The target is 16S rRNA (guanine1207-N2)-methyltransferase from Paracoccaceae.

Target sequence: MTNRDRLALAVESGSLVLPDGDLVVLRAEPGLFLDLVPDAICEQAFRPTFDTLARANRRVEARLPDGTRAAAVVVNLSRSRAENLGAIARGLGMLADGGRLVIAGSKADGVDSLTRQVGNALPADGSFVKSHGRVVWLDRPALLPDAVAEWSAAAQPRPNDDGFLTAPGMFSPEHADPGSRRLAAELPGRLSGRVADLGAGWGWLAAQALSSNPGVTELDLYEADALALDAARANVRDPRARFHWSDATSLAAGTTRYDAVIANPPFHHGRAAEPDIGAAFIAAAARILKPSGTLHLVANRQLPYEAPLAAAFRQVEKIGESGIYKVIRADRPASPRSASGRSARP

Starting binder sequence: MTQREQYRAFLLAQIAELQAELEAGLTPDQRELFRAMMEKAGSPENLVQFIPLTFPSEEVEEAFYDSLPDDVRAAMEEFVEFAEMVEELREAQ

Predicted structure:
């Protein structure tokens, strides 16, 4: 059972009563709950989910403006405790005195421990427990306890161990990912012309690529998480950098073709299994590259990328292996032919 | 092997690495409880449904997770997350 199912059940059962007025939903997901509240103001920073909400004609923004006001705010938890407390602080800031804050999460998101911590500062007015998850609500007091300001401060972007701005909930926020470090070590002098970074995160790999390759004329950072991309804009000040909030797996061969692609692709988003995501990144790279173009990829050695790479590129070479990571160079994207995919049908 | 089967095998390998890390990081009492959960589940893809049955109450389960050092709790959470993914892949077949 998902948070959106629990929220819907909590409302339909009469346990949770939402006040009249504007409803804000942070980390909004399509589904049963939003069907009950079609006028809700949704926040969703992850581009694939944002696009689903927008196509369904929901009111959705990547980030709601400072000063947004609401009668109620729903916070859907992530797995990051500090990010969650920050979202709760933001939600409280949107509410007037007596406005309703609703927290929805699973045990895997740490909802029980998180709502206990919140409850120590802001006692709950009710809860709804279902299928290894919880919905907790409270009415905002006139004066917020000092803990709320502490949660807000701890969630703000700040320099990490590498001097880059990151925030809780971003991928590898304390320092550059070891896979990205391994790929960056192979890049000096190997990139020129137009380059794309697929799944660029907060920009560390792109910064290394720009710093070590003066022949790069333009580097396009593609990132699905709008908040990570905002950090990348602050971190990567090189005028050759361009920033795109996008689902990299949906990129098509348009007017822009690249001399190279660099990628450290994810193997999942959130808690869902995504067995095809790496293959989708590889296929997207092949589509946007020039015929002479090259993909530089890093991944855990055990990820099954050999077959997708061989399907998408005419030449594939492992150029390095360090610890649990492999670094792969793939050349000569395969021509778009569908002959093999339409083999014999009776 | 299909790509889906290879991805599932990758997740199982990560679960095995996390299991070894947890065995090293848990106290003797916590380790015994962890092993009991694994025995009841029989395999990682069943684990999530047996976690609540291992603890006498939701409050005791919460206290267990709260008692873990930060690095051990992170490993336990990742272990459970990957177990959920493996279960999802089995059910989708």
């Amino acid at each position: 059972m998902t948070n959106r199912d629990r929220l819907a059940l909590a409302v339909e059962s009469g346990s949770l009563v939402l006040p009249d007025g504007d409803l804000v939903v942070l980390r909004a997901e399509p589904g049963l709950f939003l069907d009950l509240v079609p006028d809700a103001i949704c926040e969703q920073a992850f581009r694939p989910t944002f696009d689903t909400l927008a196509r369904a004609n929901r009111r959705v923004e990547a980030r709601l403006p400072d000063g947004t006001r609401a009668a109620a705010v729903v916070v859907n938890l992530s797995r990051s405790r500090a990010e969650n407390l920050g979202a709760i602080a933001r939600g409280l800031g949107m509410l007037a005195d007596g406005g309703r804050l609703v927290i929805a999460g699973s045990k895997a998101d740490g909802v029980d421990s998180l709502t206990r911590q919140v409850g120590n500062a802001l006692p709950a007015d009710g809860s709804f427990v279902k299928s290894h998850g919880r919905v907790v609500w409270l009415d905002r007091p006139a004066l917020l306890p000092d803990a709320v300001a502490e949660w807000s401060a701890a969630a703000q972007p700040r320099p990490n161990d590498d001097g880059f701005l990151t925030a809780p909930g971003m991928f590898s926020p304390e320092h550059a990912d070891p896979g990205s470090r391994r790929l960056a070590a192979e890049l000096p002098g190997r990139l020129s012309g137009r380059v794309a970074d697929l799944g660029a995160g907060w920009g560390w790999l792109a910064a290394q690529a720009l710093s070590s390759n003066p022949g790069v004329t333009e580097l396009d950072l593609y990132e699905a998480d709008a908040l990570a991309l905002d950090a990348a804009r602050a971190n990567v000040r090189d005028p050759r950098a361009r920033f795109h909030w996008s689902d990299a797996t949906s990129l098509a061969a348009g007017t822009t073709r690249y001399d190279a692609v660099i990628a450290n692709p994810p193997f999942h988003h959130g808690r869902a299994a995504e067995p095809d995501i790496g293959a989708a990144f590889i296929a997207a790279a092949a589509r946007i590259l020039k015929p002479s173009g090259t993909l530089h990829l890093v991944a855990n050695r055990q990820l099954p990328y050999e077959a997708p790479l061989a399907a998408a590129f005419r030449q594939v070479e492992k150029i390095g292996e360090s610890g649990i990571y492999k670094v792969i160079r793939a050349d000569r994207p395969a021509s778009p032919r569908s002959a093999s995919g339409r083999s014999a049908r009776p | 092997m299909t790509q889906r089967e290879q991805y599932r095998a990758f997740l199982l390998a990560q679960i095995a690495e996390l299991q070894a890390e947890l065995e090293a990081g848990l106290t003797p009492d916590q380790r015994e409880l962890f092993r009991a959960m694994m025995e009841k589940a029989g395999s990682p893809e069943n684990l999530v449904q047996f976690i609540p049955l291992t603890f006498p109450s939701e409050e005791v389960e919460e206290a267990f997770y709260d008692s873990l050092p930060d690095d051990v709790r992170a490993a336990m959470e990742e272990f459970v997350e990957f177990a959920e993914m493996v279960e999802e892949l089995r059910e989708a077949q």

All structures here are models of the target–binder complex, and the binding outcomes are predicted from them rather than measured.

Binder Glu62, in helix 4, forms a salt bridge with target Arg116 but lies against the like-charged Asp112. Binder Met85, in helix 5, rests on the target's His268–Ala273 loop. What does E62R+M85N do?

Prediction: The variant ranks lower, with no reliable binding pose. Arginine may be repelled by target Arg116, and asparagine offers the loop less nonpolar surface. The starting design remains the baseline.

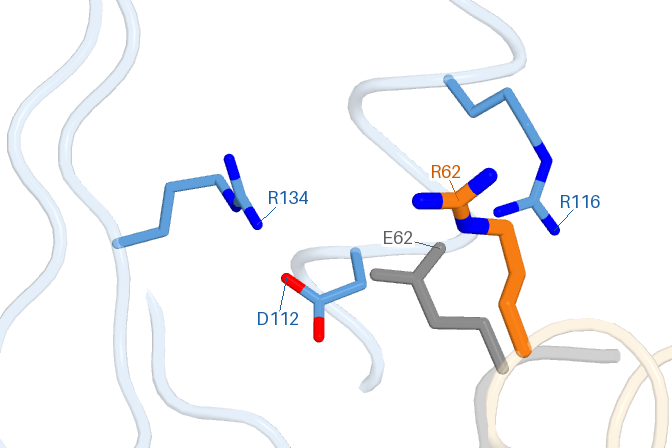
E62R is overlaid on the earlier design's pose near target Asp112, Arg116 and Arg134, with the old side chain gray, the new one orange and target residues blue. Only one of the repeated predictions is pictured each time, with dashes for its possible hydrogen bonds; the text goes by what most predictions agree on, which may be fewer bonds.

Binder Phe10, in helix 1, packs against target Phe267, Asn300, Gln302 and Leu303, while binder Glu58, in helix 4, pairs with target Arg134. How does F10Y+E58L fare?

Prediction: It is computed to be unfavorable and has no dependable placement. The added hydroxyl may fit poorly, and leucine cannot form the salt bridge.

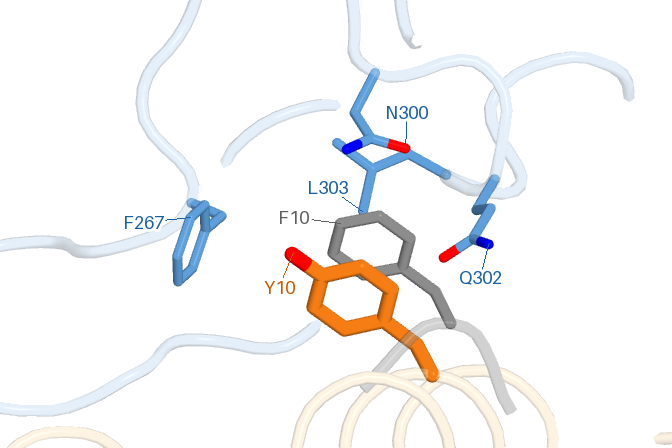
F10Y is shown with target Phe267, Asn300, Gln302 and Leu303.

Binder Tyr7, in helix 1, hydrogen-bonds to the backbone of target Phe267 and Glu274 and also touches Ala273 and Pro275. What if Y7F+F10Y exchanges its ring with that of Phe10?

Prediction: Predicted binding is reduced, and the pose is uncertain. The two rings seem not to be interchangeable, perhaps because position 7 needs the hydroxyl and position 10 does not accommodate it.

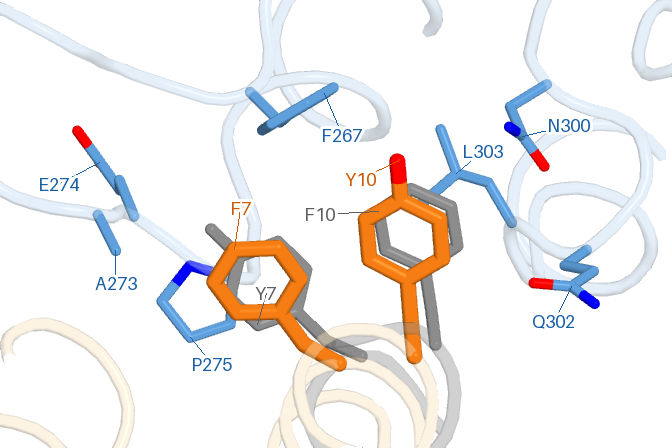
Y7F+F10Y is shown with target Phe267, Glu274, Pro275 and Leu303.

What follows from F10L+E62W, which alters the binder's ring against target Phe267 and its acid beside target Arg116?

Prediction: The variant ranks lower and docks without confidence. Leucine may underfill the space the ring occupied, or tryptophan may be too bulky.

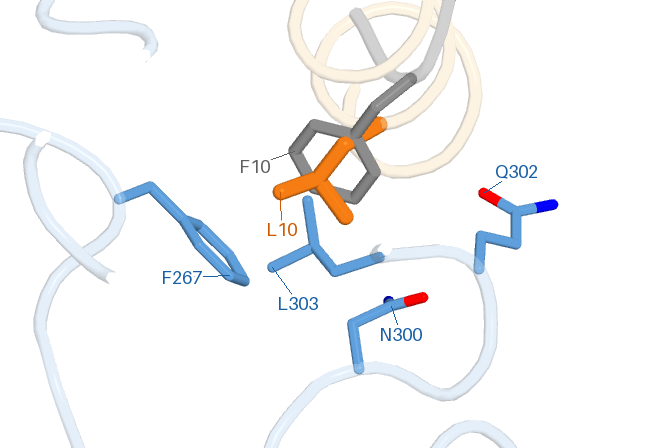
F10L is shown with target Phe267, Asn300, Gln302 and Leu303.

In helix 1, binder Arg4 and Ala13 graze target Pro275 and Gln302, respectively. In helix 5, binder Glu81 pairs with target Arg79 and touches Arg271, while binder Phe82 meets target Phe267. What about R4K+A13R+E81R+F82L?

Prediction: The combination is predicted to be damaging, leaving no clear pose. Placing a positive charge beside the target's arginines is one plausible cause, and losing an aromatic contact is another.

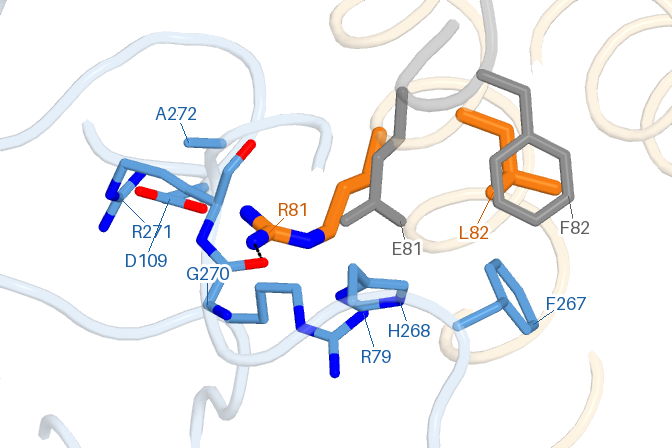
E81R+F82L is shown with target Arg79, Phe267, His268 and Arg271.

Binder Glu17, in helix 1, has no stable target contact, whereas Glu81 has its salt bridge to target Arg79. How does E17M+E81F compare?

Prediction: The modelled interface improves, and this becomes the baseline. Binder Phe81 packs on target Arg79 and His268, and binder Glu78 takes over the salt bridge, although Tyr7 and Met85 lose some packing. Met17 stays off the interface, so the likelier explanation is that a flat ring suits these arginine and histidine side chains.

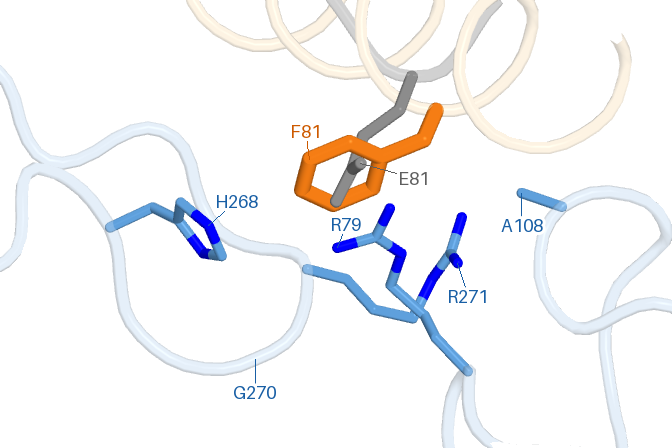
E81F is shown with target Arg79, His268 and Arg271.

Binder Gln3, in helix 1, hydrogen-bonds to target Pro275 and Asp276, and Asp66, in helix 4, has no steady partner here. What happens when Q3E+Y7L+D66E+F81E changes both, along with Tyr7's backbone bonds and Phe81's packing?

Prediction: The variant ranks far lower, without a trustworthy pose. Removing both rings could explain this, as could putting an acid near target Asp276.

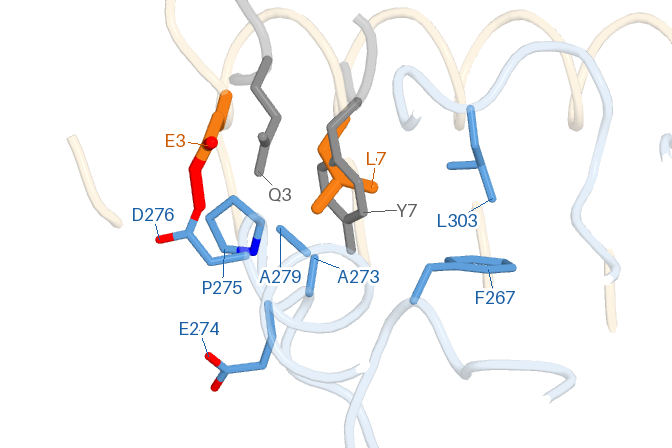
Y7L and Q3E are shown with target Phe267, Glu274, Pro275 and Asp276.

In the baseline, binder Glu62 only brushes target Arg116, and binder Val80, in helix 5, only brushes target Ala108. What is the effect of E62V+V80I?

Prediction: Predicted binding is greatly improved, and both replacements enter the baseline. Binder Val62 packs on target Asp112, Ile80 reaches target Lys107 and Ala108, and Asp66 gains a hydrogen bond to target Ser113. A compact neutral residue probably avoids repulsion from Asp112 while isoleucine fills a gap, but their shares cannot be separated.

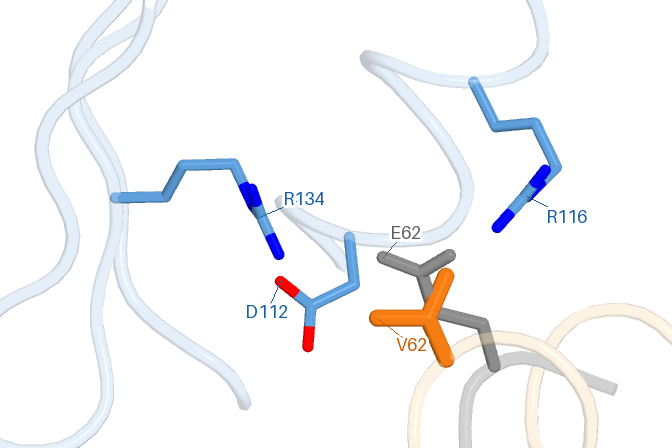
E62V is shown with target Asp112, Arg116 and Arg134.

Binder Tyr7 bonds to the target backbone, Ala13 skims target Gln302, and Val62 and Ile80 lie on the target helix around Lys107 and Asp112. Where does Y7V+A13H+V62R+I80W rank?

Prediction: It ranks much lower. Binder His13 hydrogen-bonds to target Gln302, and Trp80 keeps the existing packing. However, Val7 loses the backbone bonds, and Arg62, despite hydrogen bonds to target Asp112 and Thr115, sits close to the positive Arg116 and Arg134. These costs may outweigh the new bonds.

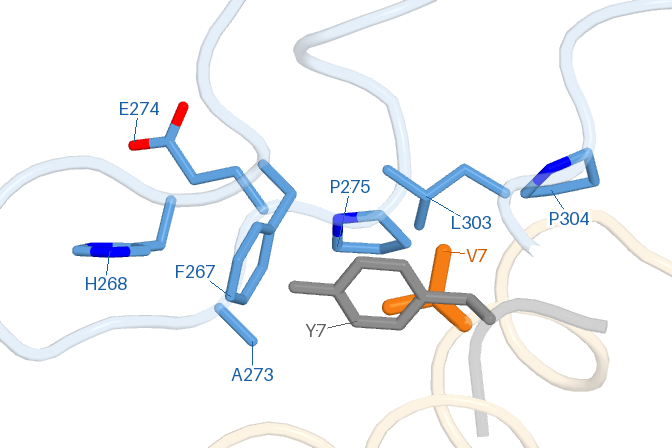
Y7V is shown with target Phe267, Glu274, Pro275 and Pro304.

Binder Leu33, in helix 2, is off the interface. In helix 3, Val48 rests on target His132 and Gln49 just reaches it. Binder Asp66 now bonds to target Ser113 and pairs with Arg116. What does L33Y+V48L+Q49N+D66T do?

Prediction: The modelled interface improves greatly, making this the baseline. Binder Leu48 packs on target His132 and adds a backbone hydrogen bond, and Asn49 bonds to the same histidine. Tyr33 has no steady contact, and Thr66 gives up the salt bridge. A better fit around His132 is the most visible explanation, though no replacement is tested alone.

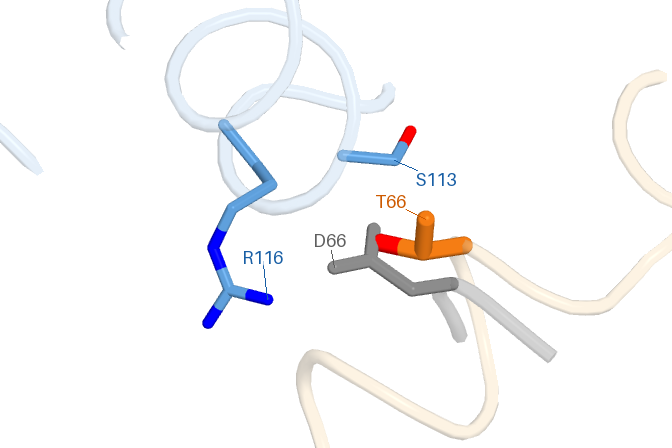
D66T is shown with target Ser113 and Arg116.

Binder Glu58 pairs with target Arg134, while binder Arg73, in helix 5, touches the like-charged target Arg81. What comes of E58Y+R73A?

Prediction: The pair is computed to be unfavorable. Binder Tyr58 hydrogen-bonds to target Asp112 and Arg134 and packs on Val129, while Ala73 loses touch with the target. The salt bridge, or Arg73's packing, may be worth more than the new contacts.

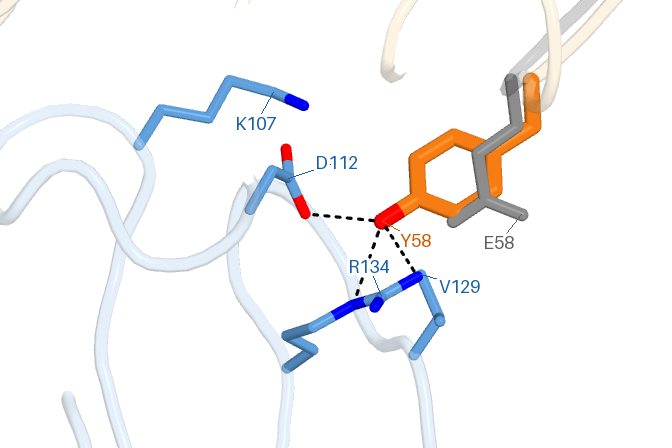
E58Y is shown with target Asp112, Val129 and Arg134.

Binder Gln6, in helix 1, lies against target Pro304, and binder Leu48 against target His132. How does Q6E+L48P fare?

Prediction: The variant ranks lower. Both positions keep their contacts, so these do not explain the decline, though proline could strain helix 3.

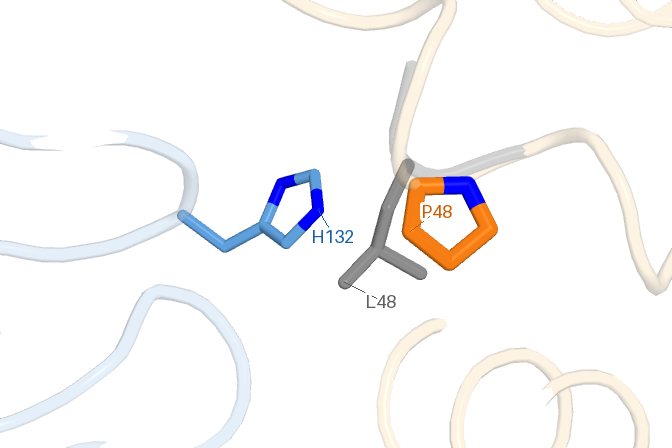
L48P is shown with target His132.

Binder Asn49 hydrogen-bonds to target His132, and binder Met85 packs on target His268 and Ala273. What results from N49D+M85A?

Prediction: The pair is predicted to be tolerated, ranking about level, and the baseline is kept. Binder Asp49 preserves the hydrogen bond, while Ala85 only grazes target Ala273. Methionine's packing therefore appears dispensable here.

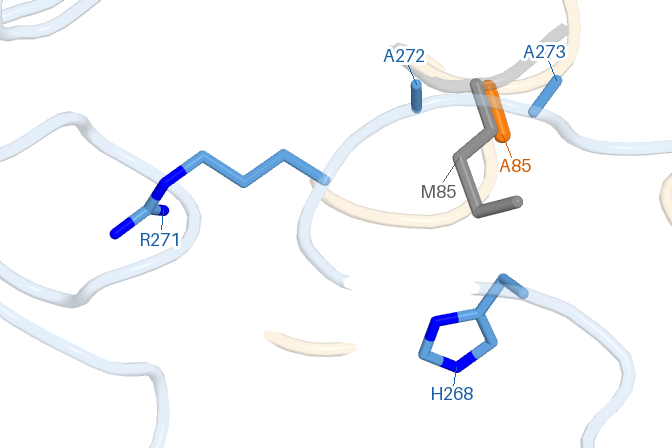
M85A is shown with target His268, Arg271, Ala272 and Ala273.

Binder Tyr7, Phe81, Phe82 and Met85 all contact the target loop running from Phe267 to Pro275. What does Y7V+F81W+F82W+M85H do there?

Prediction: Predicted binding is sharply reduced, with no credible pose. Valine cannot supply the tyrosine's hydrogen bonds, and the larger rings may crowd the loop.

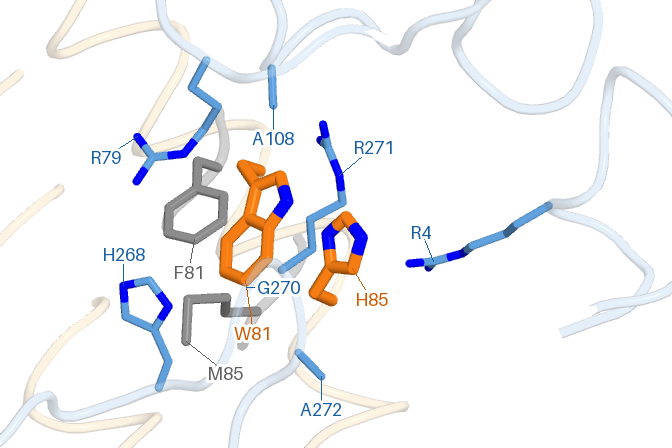
F81W and M85H are overlaid on the earlier design's pose near target Arg79, His268 and Arg271.

Binder Val62 packs on target Asp112 and Arg116, and binder Phe81 on target Arg79, His268 and Arg271. What if V62E+F81E restores the original glutamates?

Prediction: The variant ranks far lower, and its placement is uncertain. This supports the inference that at least one of these sites prefers nonpolar packing to an acid, despite the nearby arginines.

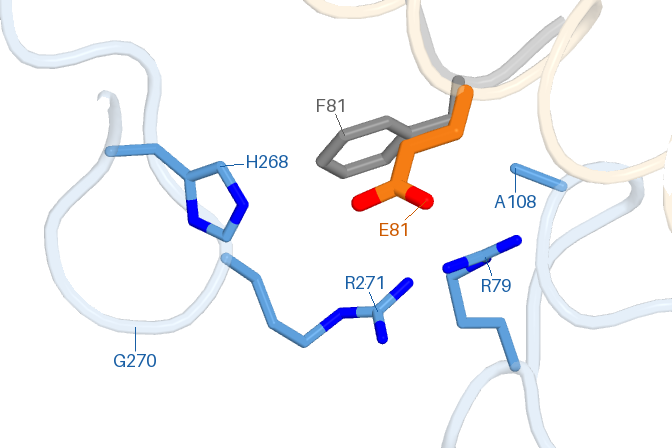
F81E is shown with target Arg79, His268 and Arg271.

The best design overall carries E17M+L33Y+V48L+Q49N+E62V+D66T+V80I+E81F. It ranks far above the start, and its interface is modelled with confidence.

Final binder sequence: MTQREQYRAFLLAQIAMLQAELEAGLTPDQREYFRAMMEKAGSPENLLNFIPLTFPSEEVEVAFYTSLPDDVRAAMEEFIFFAEMVEELREAQ

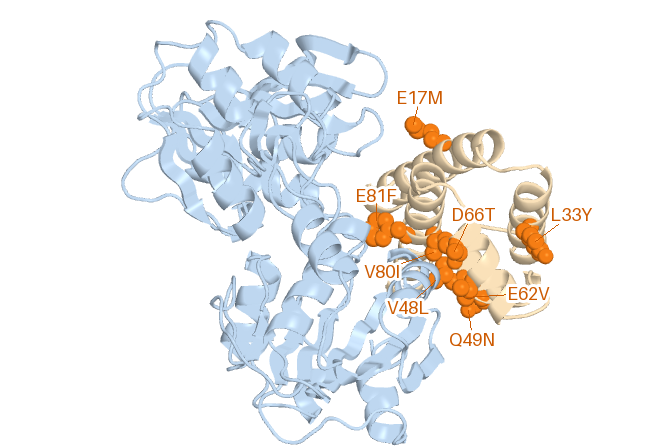
The final complex shows the target in pale blue and the binder in pale orange, with side chains that differ from the start as orange spheres.

Because the replacements come in groups, the preferences at single positions are inferences. Against the target's Phe267 loop and nearby Leu303, the predictions favor an aromatic cluster on the binder: Tyr7 with its hydroxyl for backbone hydrogen bonds, and phenylalanine at 10 and 82. They also favor phenylalanine at 81, against target Arg79 and His268. Binder position 85 appears able to accept a small side chain.

Along the target helix bearing Lys107 and Asp112, the predictions favor aliphatic residues, with valine at binder position 62 and isoleucine at 80. Binder Glu58 and Glu61 supply salt bridges to target Arg134 and Lys107. At target His132, the favored arrangement is leucine at binder position 48 and a short hydrogen-bonding side chain, asparagine or aspartate, at 49.

The predictions argue against replacing Tyr7, Phe10 or Glu58, putting a charge or tryptophan at 62 or 81, and introducing proline at 48.